Questions and answers on an antibody against a WGR domain

The target is a WGR domain-containing protein from Altericroceibacterium spongiae, and the binder is an antibody variable region with a heavy and a light chain.

Target sequence: MEELQIYWRAEDPARNIARAYHLSVSHDLFGWICVETRWGRIGCTGQSQRRAFPEEQEARRYIRSIMRKRATAPARIGTAYRIVEGSENQINI

Starting binder, heavy chain then light chain: VH: EVKLQESGPSLVKPSQTLSLTCSVTGDSIKVNLLSWIRQFPGNRLEYMGFVHYQGITVYNPSLKSRISITRDTSKNQYYLDLNSVTTEDTAVYYCANNKHDYWGQGTTVTVSS VL: DIELTQSPATLSVTPGNSVSISCRASQSVFQRNNKIYLFWYQQKSHESPRLLIKYASTLESGIPSRFSGSGSGTDFTLSINSVETEDLAVYFCQQANLYTATFGGGTKLEIK

The predicted pose of the binder on its target:
């Protein structure tokens, strides 16, 4: 699985929505796939979560769930997440 | 800046359990996978095991029946228990992060009657 | 388990000369994502090991460029171009494979 970073933003000033979401995929020194997410209001530190997987398929399932949550943002929060850096095409989802 | 520090007894009797603590200070978000490594007299290094973000542990098969690695995330501490020690367990014990670019200073443990 | 055999066990060098340290694996070293899980460490007297080289050939940040790594499969080399007196140390190779890691026996670099 390739290493990557993807940054999203969801912005709607009329609804006071200013959200950032960051996904990072890397490897540790044993070859486990490390997935870190960070999220919060633009300009704030926010929150983060980290997971690691020995198997690529488990990591892909987890990353796909993250991608789906970003893609379904219009139905959930009324504003789309847009990619501001990186590409979803880097991951076979 | 991340700092790792091993602590525990310097002398343990054969057949007892060796118990060590690795304390993490600084930005604990950078310590996401912690390994235990030991160095015998004569410089030979041995990987013992590690604990993963989710608390899953992986042990060196040669130690699997005797080793336990645990953690307390509220205290930023990781623990090593090695049961039924012998004089062959005499070594310097290190903890290290998931990239092995941060190592503790090591703690010397002697197993002697 | 993969055994790592380092040679030589001891190496003595005059400052300014270049040296190479060999690490031979009993079977091919694990690869994932175009990375070879072979690493080199430096350990000075009374210190913990310090990572020098990741993934066989990637220089760790803050490590002098006179250090380099090469190799693939079972044969790997750490090279020190123009050795300096502060390079006095024991050097270890290490492999990792998801669930296991093993170290070479070490090579002691002495300065004449």

Residues are numbered sequentially along each chain. The site on the target combines strand residues S26 to D28, G31 to C34 and S48 to A52 with the loop residues L29 and F30, and its edges reach M1, E3 and P54 to E56. It offers greasy and aromatic surface at L29, F30 and W32, positive charge at R50 and R51, and negative charge at D28 and E3. In the starting model, the heavy chain covers W32 and the arginines, the light chain covers the N-terminal edge, and both meet at L29 and F30.

Everything here is computed: the structures are models, and each verdict comes from a model's scoring of the interface, not from a laboratory assay. Each mutant is compared with the running best, which at first is the starting design.

Q: The first mutant carries two light-chain swaps, Y to H at position 37 and L to W at position 98. Y37 packs on target L29, F30 and G31. L98 packs on G31 and W32 and shares backbone hydrogen bonds with F30 and W32. What's the binding verdict?

A: Unfavorable: weaker binding is predicted, and the starting design stays the running best. H37 now reaches only L29, while W98 keeps its backbone bonds but loses G31. Light-chain Y99 also lets go of W32 and P54. The smaller histidine ring probably covers less of the greasy surface, though the two swaps can't be separated.

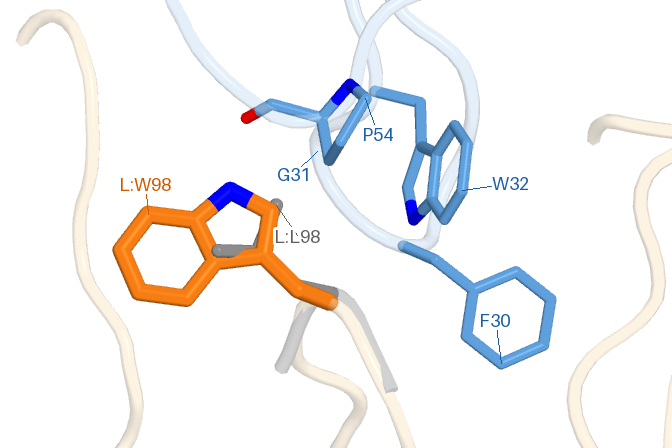
Light-chain L to W at position 98, near target F30, G31, W32 and P54, with the old side chain gray, the new one orange and the target's residues blue. Each close-up shows one of several predicted models, with close polar atoms joined by dashes; the description keeps to bonds found in a majority of the models.

Q: Next come V to L at heavy-chain position 31 and N to F at light-chain position 33. V31 only grazes target R50. N33 hydrogen-bonds to the backbone of M1 and packs on M1, E2 and H27. Do these swaps affect how the binder binds?

A: They seem to: binding is predicted to improve, and both swaps carry forward. L31 now packs on S48, Q49 and R50, and F33 on M1, H27, I33 and E56. Heavy-chain K99 also picks up a hydrogen bond to S26 and contact with D28. Larger hydrophobic side chains plausibly bury more surface at both spots, but neither swap can be credited alone.

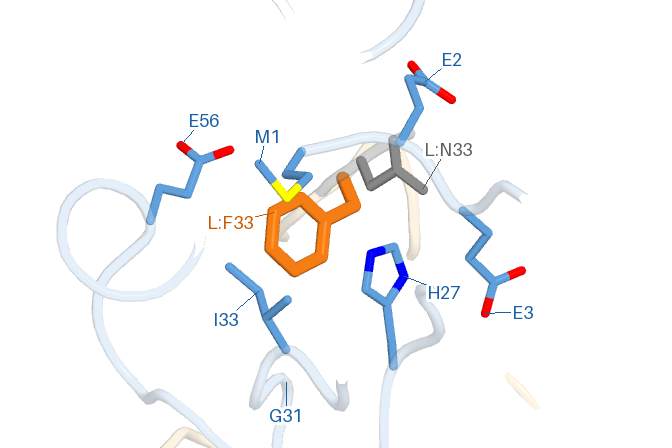
Light-chain N to F at position 33, with target M1, E2, E3, H27, G31, I33 and E56.

Q: This mutant has L to Q at heavy-chain position 31, plus F to N at 30 and K to Q at 35 in the light chain. L31 packs on target S48, Q49 and R50, F30 sits lightly by F30 and G31 of the target, and K35 forms a salt bridge with E3 and a hydrogen bond to H27. Is it predicted to bind more strongly?

A: No, it appears to bind more weakly, so the running best is unchanged. Q31 keeps its backbone bond to R50 but packs only there, and N30 and Q35 make no lasting contact. Losing greasy cover and a charge pair together may explain the drop.

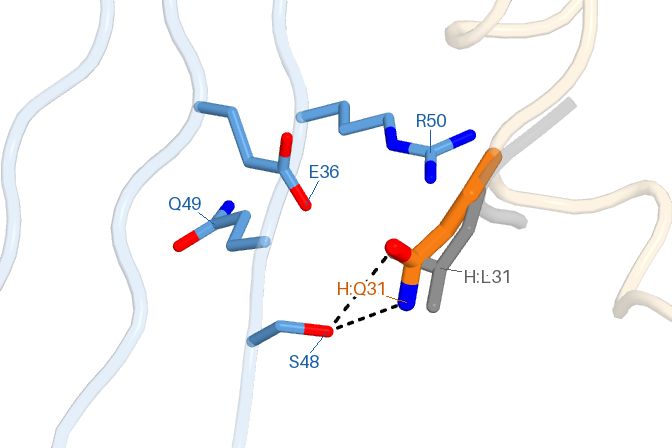
Heavy-chain L to Q at position 31, with target E36, S48, Q49 and R50.

Q: Two heavy-chain swaps now, H to N at position 52 and Q to L at position 54. H52 hydrogen-bonds to target D28 and packs on W32 and A52. Q54 packs on R51 and hydrogen-bonds to the backbone of A52. Keep, cut or indifferent?

A: Cut; binding is predicted to worsen by a large margin, and the running best stands. N52 only brushes W32, and L54 touches nothing steadily. A leucine side chain cannot form the hydrogen bond that Q54 made, which is a likely part of the loss.

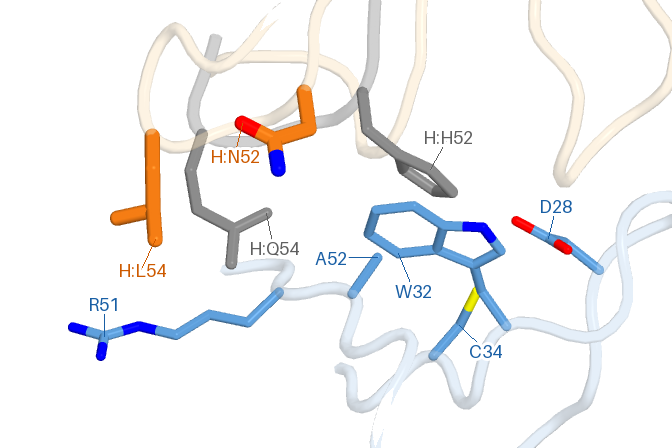
Heavy-chain H to N at position 52 and Q to L at position 54, with target D28, W32, C34, R51 and A52.

Q: Three heavy-chain swaps follow: I to V at 29, L to T at 33 and H to T at 52. I29 has no steady contact, L33 barely meets target D28, and H52 bonds to D28 and packs on W32 and A52. Is this a stronger or a weaker candidate?

A: Stronger, by prediction, and all three swaps join the running best. T52 still packs on W32 but gives up D28 and A52, while V29 and T33 touch nothing steadily. Light-chain Y99 regains P54. The contacts don't explain the gain, since more are lost than won, and no single swap can be credited.

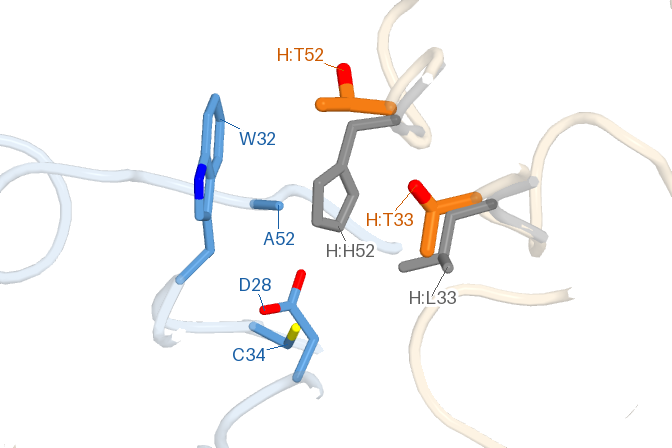
Heavy-chain H to T at position 52 and L to T at position 33, with target D28, W32, C34 and A52.

Q: Here the swaps are T to I at 52 and K to T at 99 in the heavy chain, and F to L at light-chain position 30. T52 packs on target W32, K99 hydrogen-bonds to S26 and packs on D28 and C34, and F30 lies lightly against F30 and G31 of the target. What's the verdict?

A: Unfavorable: weaker binding is predicted, and the running best holds. I52 gains A52, but T99 gives up all three of lysine's partners for a faint touch on L29. Removing a positive charge beside D28 is a plausible cause, though the swaps came together.

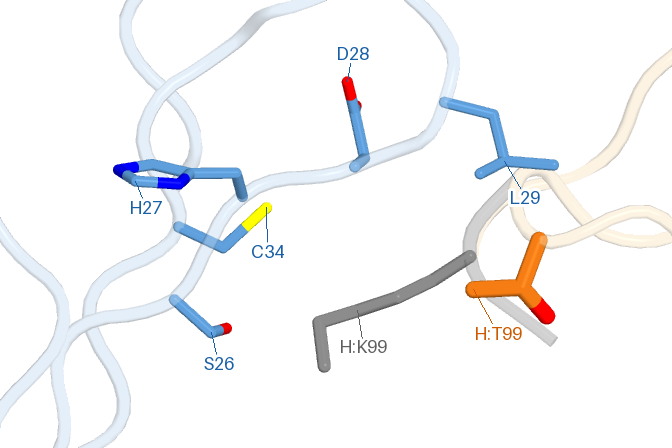
Heavy-chain K to T at position 99, with target S26, H27, D28, L29 and C34.

Q: Two light-chain swaps, F to T at position 39 and A to L at position 101. F39 packs on target L29 and A101 on F30. Does the pair affect binding?

A: It seems to: binding is predicted to weaken, and neither swap is kept. T39 barely reaches L29, while L101 still packs on F30. A small, polar threonine likely gives L29 poorer greasy cover than phenylalanine did, but leucine's share is unknown.

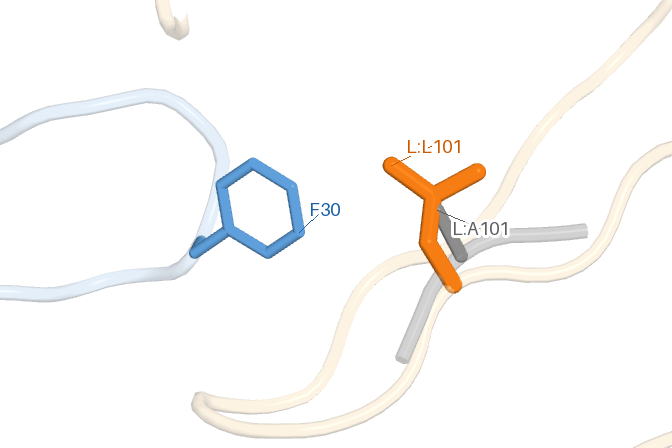
Light-chain A to L at position 101, with target F30.

Q: Three light-chain swaps: F to Y at 30, K to L at 35 and Y to D at 55. F30 and Y55 make only slight contacts, the latter near target H27, D28 and L29. K35 pairs with E3 and hydrogen-bonds to H27. Is this mutant predicted to bind more strongly?

A: No, it appears comparable, and the running best stays as it is. Y30 still grazes F30 of the target, while L35 and D55 touch nothing steadily. The contacts alone would suggest a loss, so they don't explain the flat result.

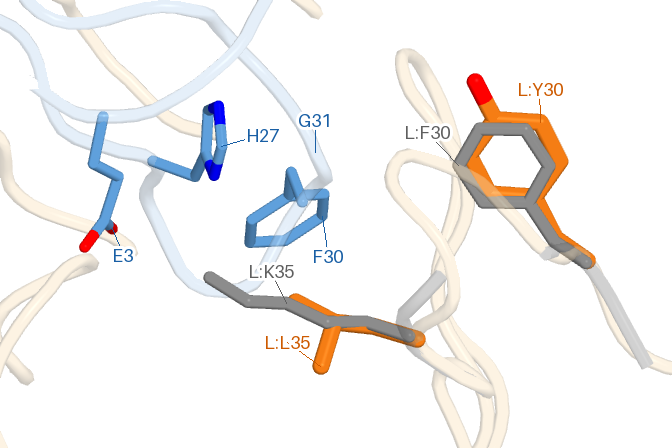
Light-chain K to L at position 35 and F to Y at position 30, with target E3, H27, F30 and G31.

Q: Now N to F at heavy-chain position 98 and Y to Q at light-chain position 37. N98 shares a backbone hydrogen bond with target L29 and packs on F30. Y37 packs on L29, F30 and G31. Keep, cut or indifferent?

A: Cut; binding is predicted to worsen, and the running best remains. F98 loses the backbone bond and barely touches L29. Q37 bonds to the backbone of L29 but no longer packs on F30 or G31. Losing tyrosine's aromatic ring beside this greasy patch may contribute.

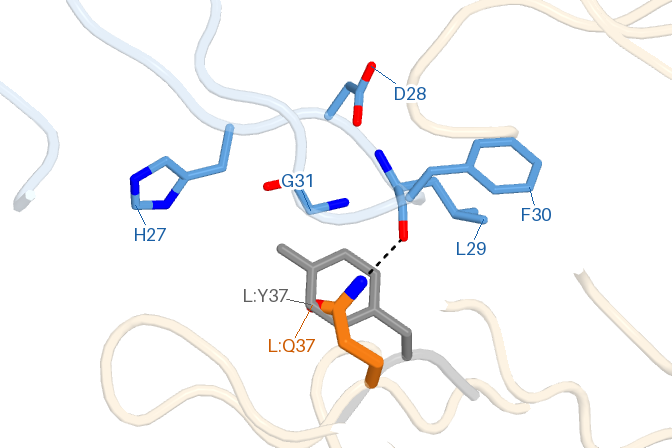
Light-chain Y to Q at position 37, with target H27, D28, L29, F30 and G31.

Q: Three neighboring light-chain swaps: A to L at 96, N to P at 97 and T to I at 100. A96 packs on target F30, and N97 and T100 only skim it. Stronger or weaker candidate?

A: Weaker, it seems, with a large predicted drop, so none is carried forward. L96 adds L29 to its contacts, P97 still skims F30, and I100 touches nothing steadily. Meanwhile heavy-chain N98 loses its backbone bond to L29, and K99 loses S26 and D28. The bulkier leucine may crowd the heavy chain, though proline's effect can't be ruled out.

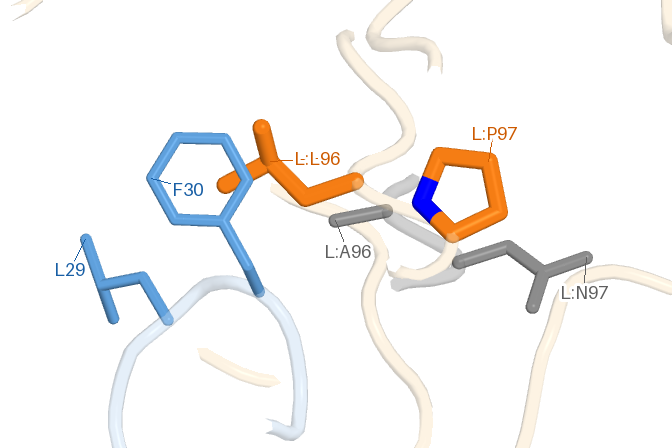
Light-chain A to L at position 96 and N to P at position 97, with target L29 and F30.

Q: Y to Q at heavy-chain position 53 joins A to V at light-chain position 101. Y53 packs on target C34, R50, R51 and A52, and A101 packs on F30. What's the binding verdict?

A: Unfavorable: weaker binding is predicted, and the running best is unchanged. Q53 holds on to R50 alone, while V101 still packs on F30. Losing tyrosine's broad aromatic ring is the likelier problem, but the pair was not split.

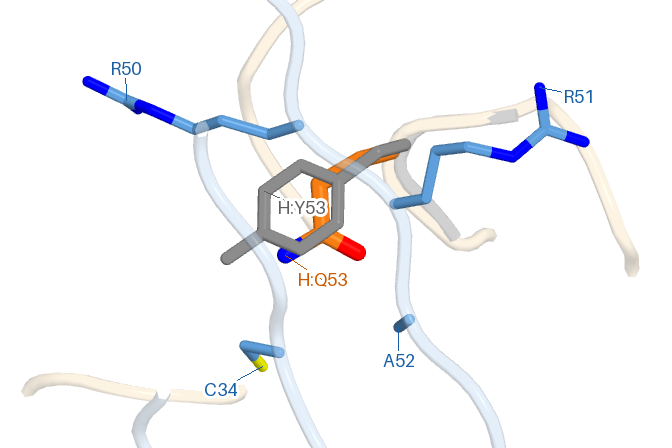
Heavy-chain Y to Q at position 53, with target C34, R50, R51 and A52.

Q: This mutant combines K to N at heavy-chain position 99 with K to L at 35 and A to Y at 96 in the light chain. Heavy-chain K99 bonds to target S26 and packs on D28 and C34, light-chain K35 pairs with E3 and bonds to H27, and A96 packs on F30. Does it affect binding?

A: It seems to: binding is predicted to weaken, and the running best stands. N99 barely meets D28, L35 has no steady contact, and Y96 packs on L29 and F30. Heavy-chain N98 loses its backbone bond to L29. Losing lysine's charge near D28 again fits the result, without proving the cause.

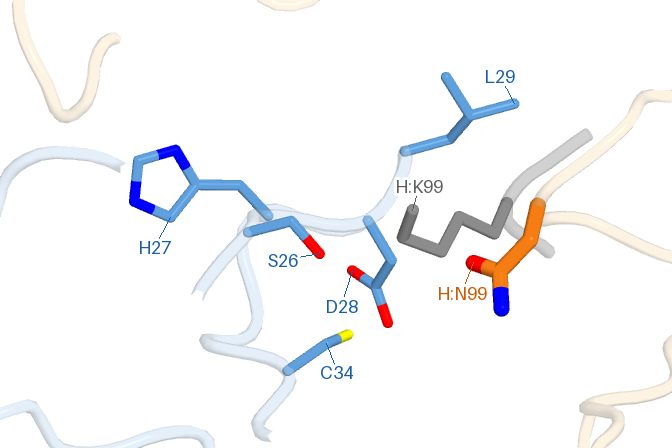
Heavy-chain K to N at position 99, with target S26, H27, D28, L29 and C34.

Q: Two heavy-chain swaps, F to M at position 50 and Q to W at position 54. F50 packs on target F30 and W32. Q54 packs on R51 and hydrogen-bonds to the backbone of A52. Is the mutant predicted to bind more strongly?

A: No, it appears to bind far more weakly, and the running best stays. M50 keeps both partners, but W54 turns to W32, F53 and P54, giving up R51 and the bond to A52. Heavy-chain L31 also loses its backbone bond to R50. Tryptophan's bulk may have disturbed the neighboring contacts.

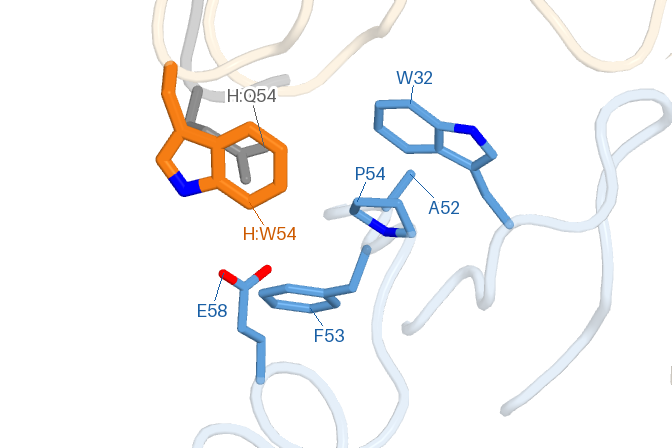
Heavy-chain Q to W at position 54, with the old binder laid onto the new pose and target W32, A52, F53, P54 and E58 shown.

Q: L to D at heavy-chain position 31 comes with F to S at 33 and Y to D at 55 in the light chain. L31 packs on target S48, Q49 and R50, F33 on M1, H27 and I33, and Y55 makes only slight contacts. Keep, cut or indifferent?

A: Indifferent; predicted binding is flat, and the running best is kept. D31 retains R50, including the backbone bond, S33 hydrogen-bonds to the backbone of M1, and D55 touches nothing steadily. A negative charge near R50 may offset some of the lost packing.

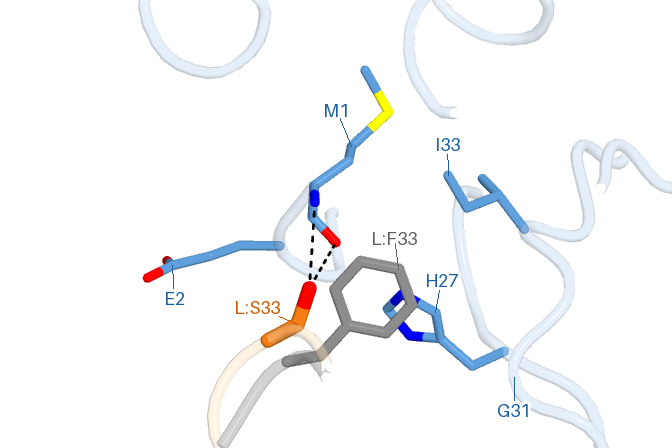
Light-chain F to S at position 33, with target M1, E2, H27, G31 and I33.

Q: The last mutant has K to Y at heavy-chain position 99 and A to I at light-chain position 96. K99 bonds to target S26 and packs on D28 and C34, and A96 packs on F30. Stronger or weaker candidate?

A: Weaker, by prediction, so neither swap is kept. Y99 keeps the bond to S26 and packs on H27 and D28, and I96 reaches L29 as well as F30. Yet light-chain Y37 and A101 both lose F30. Tyrosine lacks lysine's positive charge, and the larger isoleucine may crowd its neighbors.

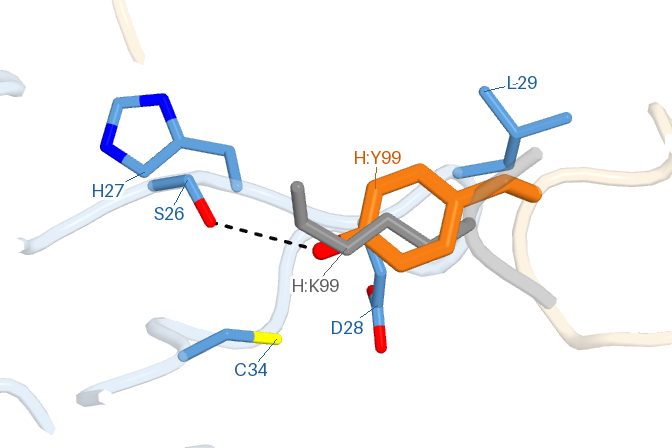
Heavy-chain K to Y at position 99, with target S26, H27, D28, L29 and C34.

The overall best is therefore the mutant with V29, L31, T33 and T52 in the heavy chain and F33 in the light chain. It is predicted to bind far better than the starting design.

Final binder, heavy chain then light chain: VH: EVKLQESGPSLVKPSQTLSLTCSVTGDSVKLNTLSWIRQFPGNRLEYMGFVTYQGITVYNPSLKSRISITRDTSKNQYYLDLNSVTTEDTAVYYCANNKHDYWGQGTTVTVSS VL: DIELTQSPATLSVTPGNSVSISCRASQSVFQRFNKIYLFWYQQKSHESPRLLIKYASTLESGIPSRFSGSGSGTDFTLSINSVETEDLAVYFCQQANLYTATFGGGTKLEIK

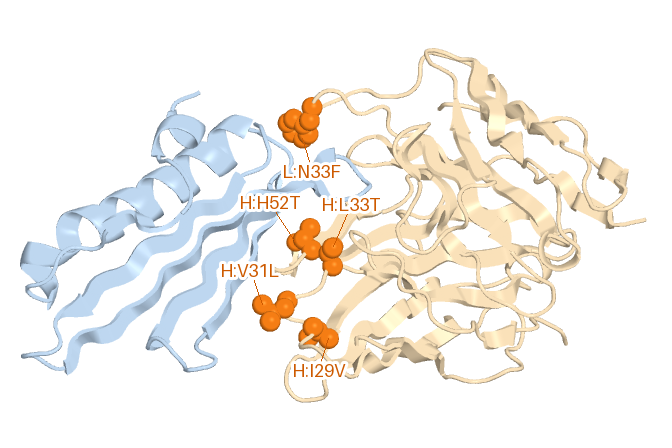
The whole final complex, with the target pale blue, the binder pale orange and the side chains that differ from the start shown as orange spheres.

What does this target want from a binder? The predictions favor aromatic side chains around L29 and F30: tyrosine at light-chain position 37 and phenylalanine at 39. Beside them, light-chain position 96 seems to want something small, since every mutant with a larger residue there scores worse, always alongside other swaps. On the heavy chain, they favor glutamine at 54, which reaches R51 and A52, tyrosine at 53 over the arginine side, and lysine at 99 near S26 and D28. Threonine at 52 sits in the best design, but its own share is unproven.

Other positions look more forgiving. Leucine at heavy-chain 31 and phenylalanine at light-chain 33 arrived with a gain, yet a mutant replacing both came out level. The salt bridge from light-chain K35 to E3 looks helpful on paper, but losing it was tolerated in one combination. The predictions advise against replacing heavy-chain Q54 with leucine or tryptophan, removing the charge at heavy-chain 99, or adding bulk at light-chain 96. Because these swaps were tested in groups, each lesson is a lead to test singly.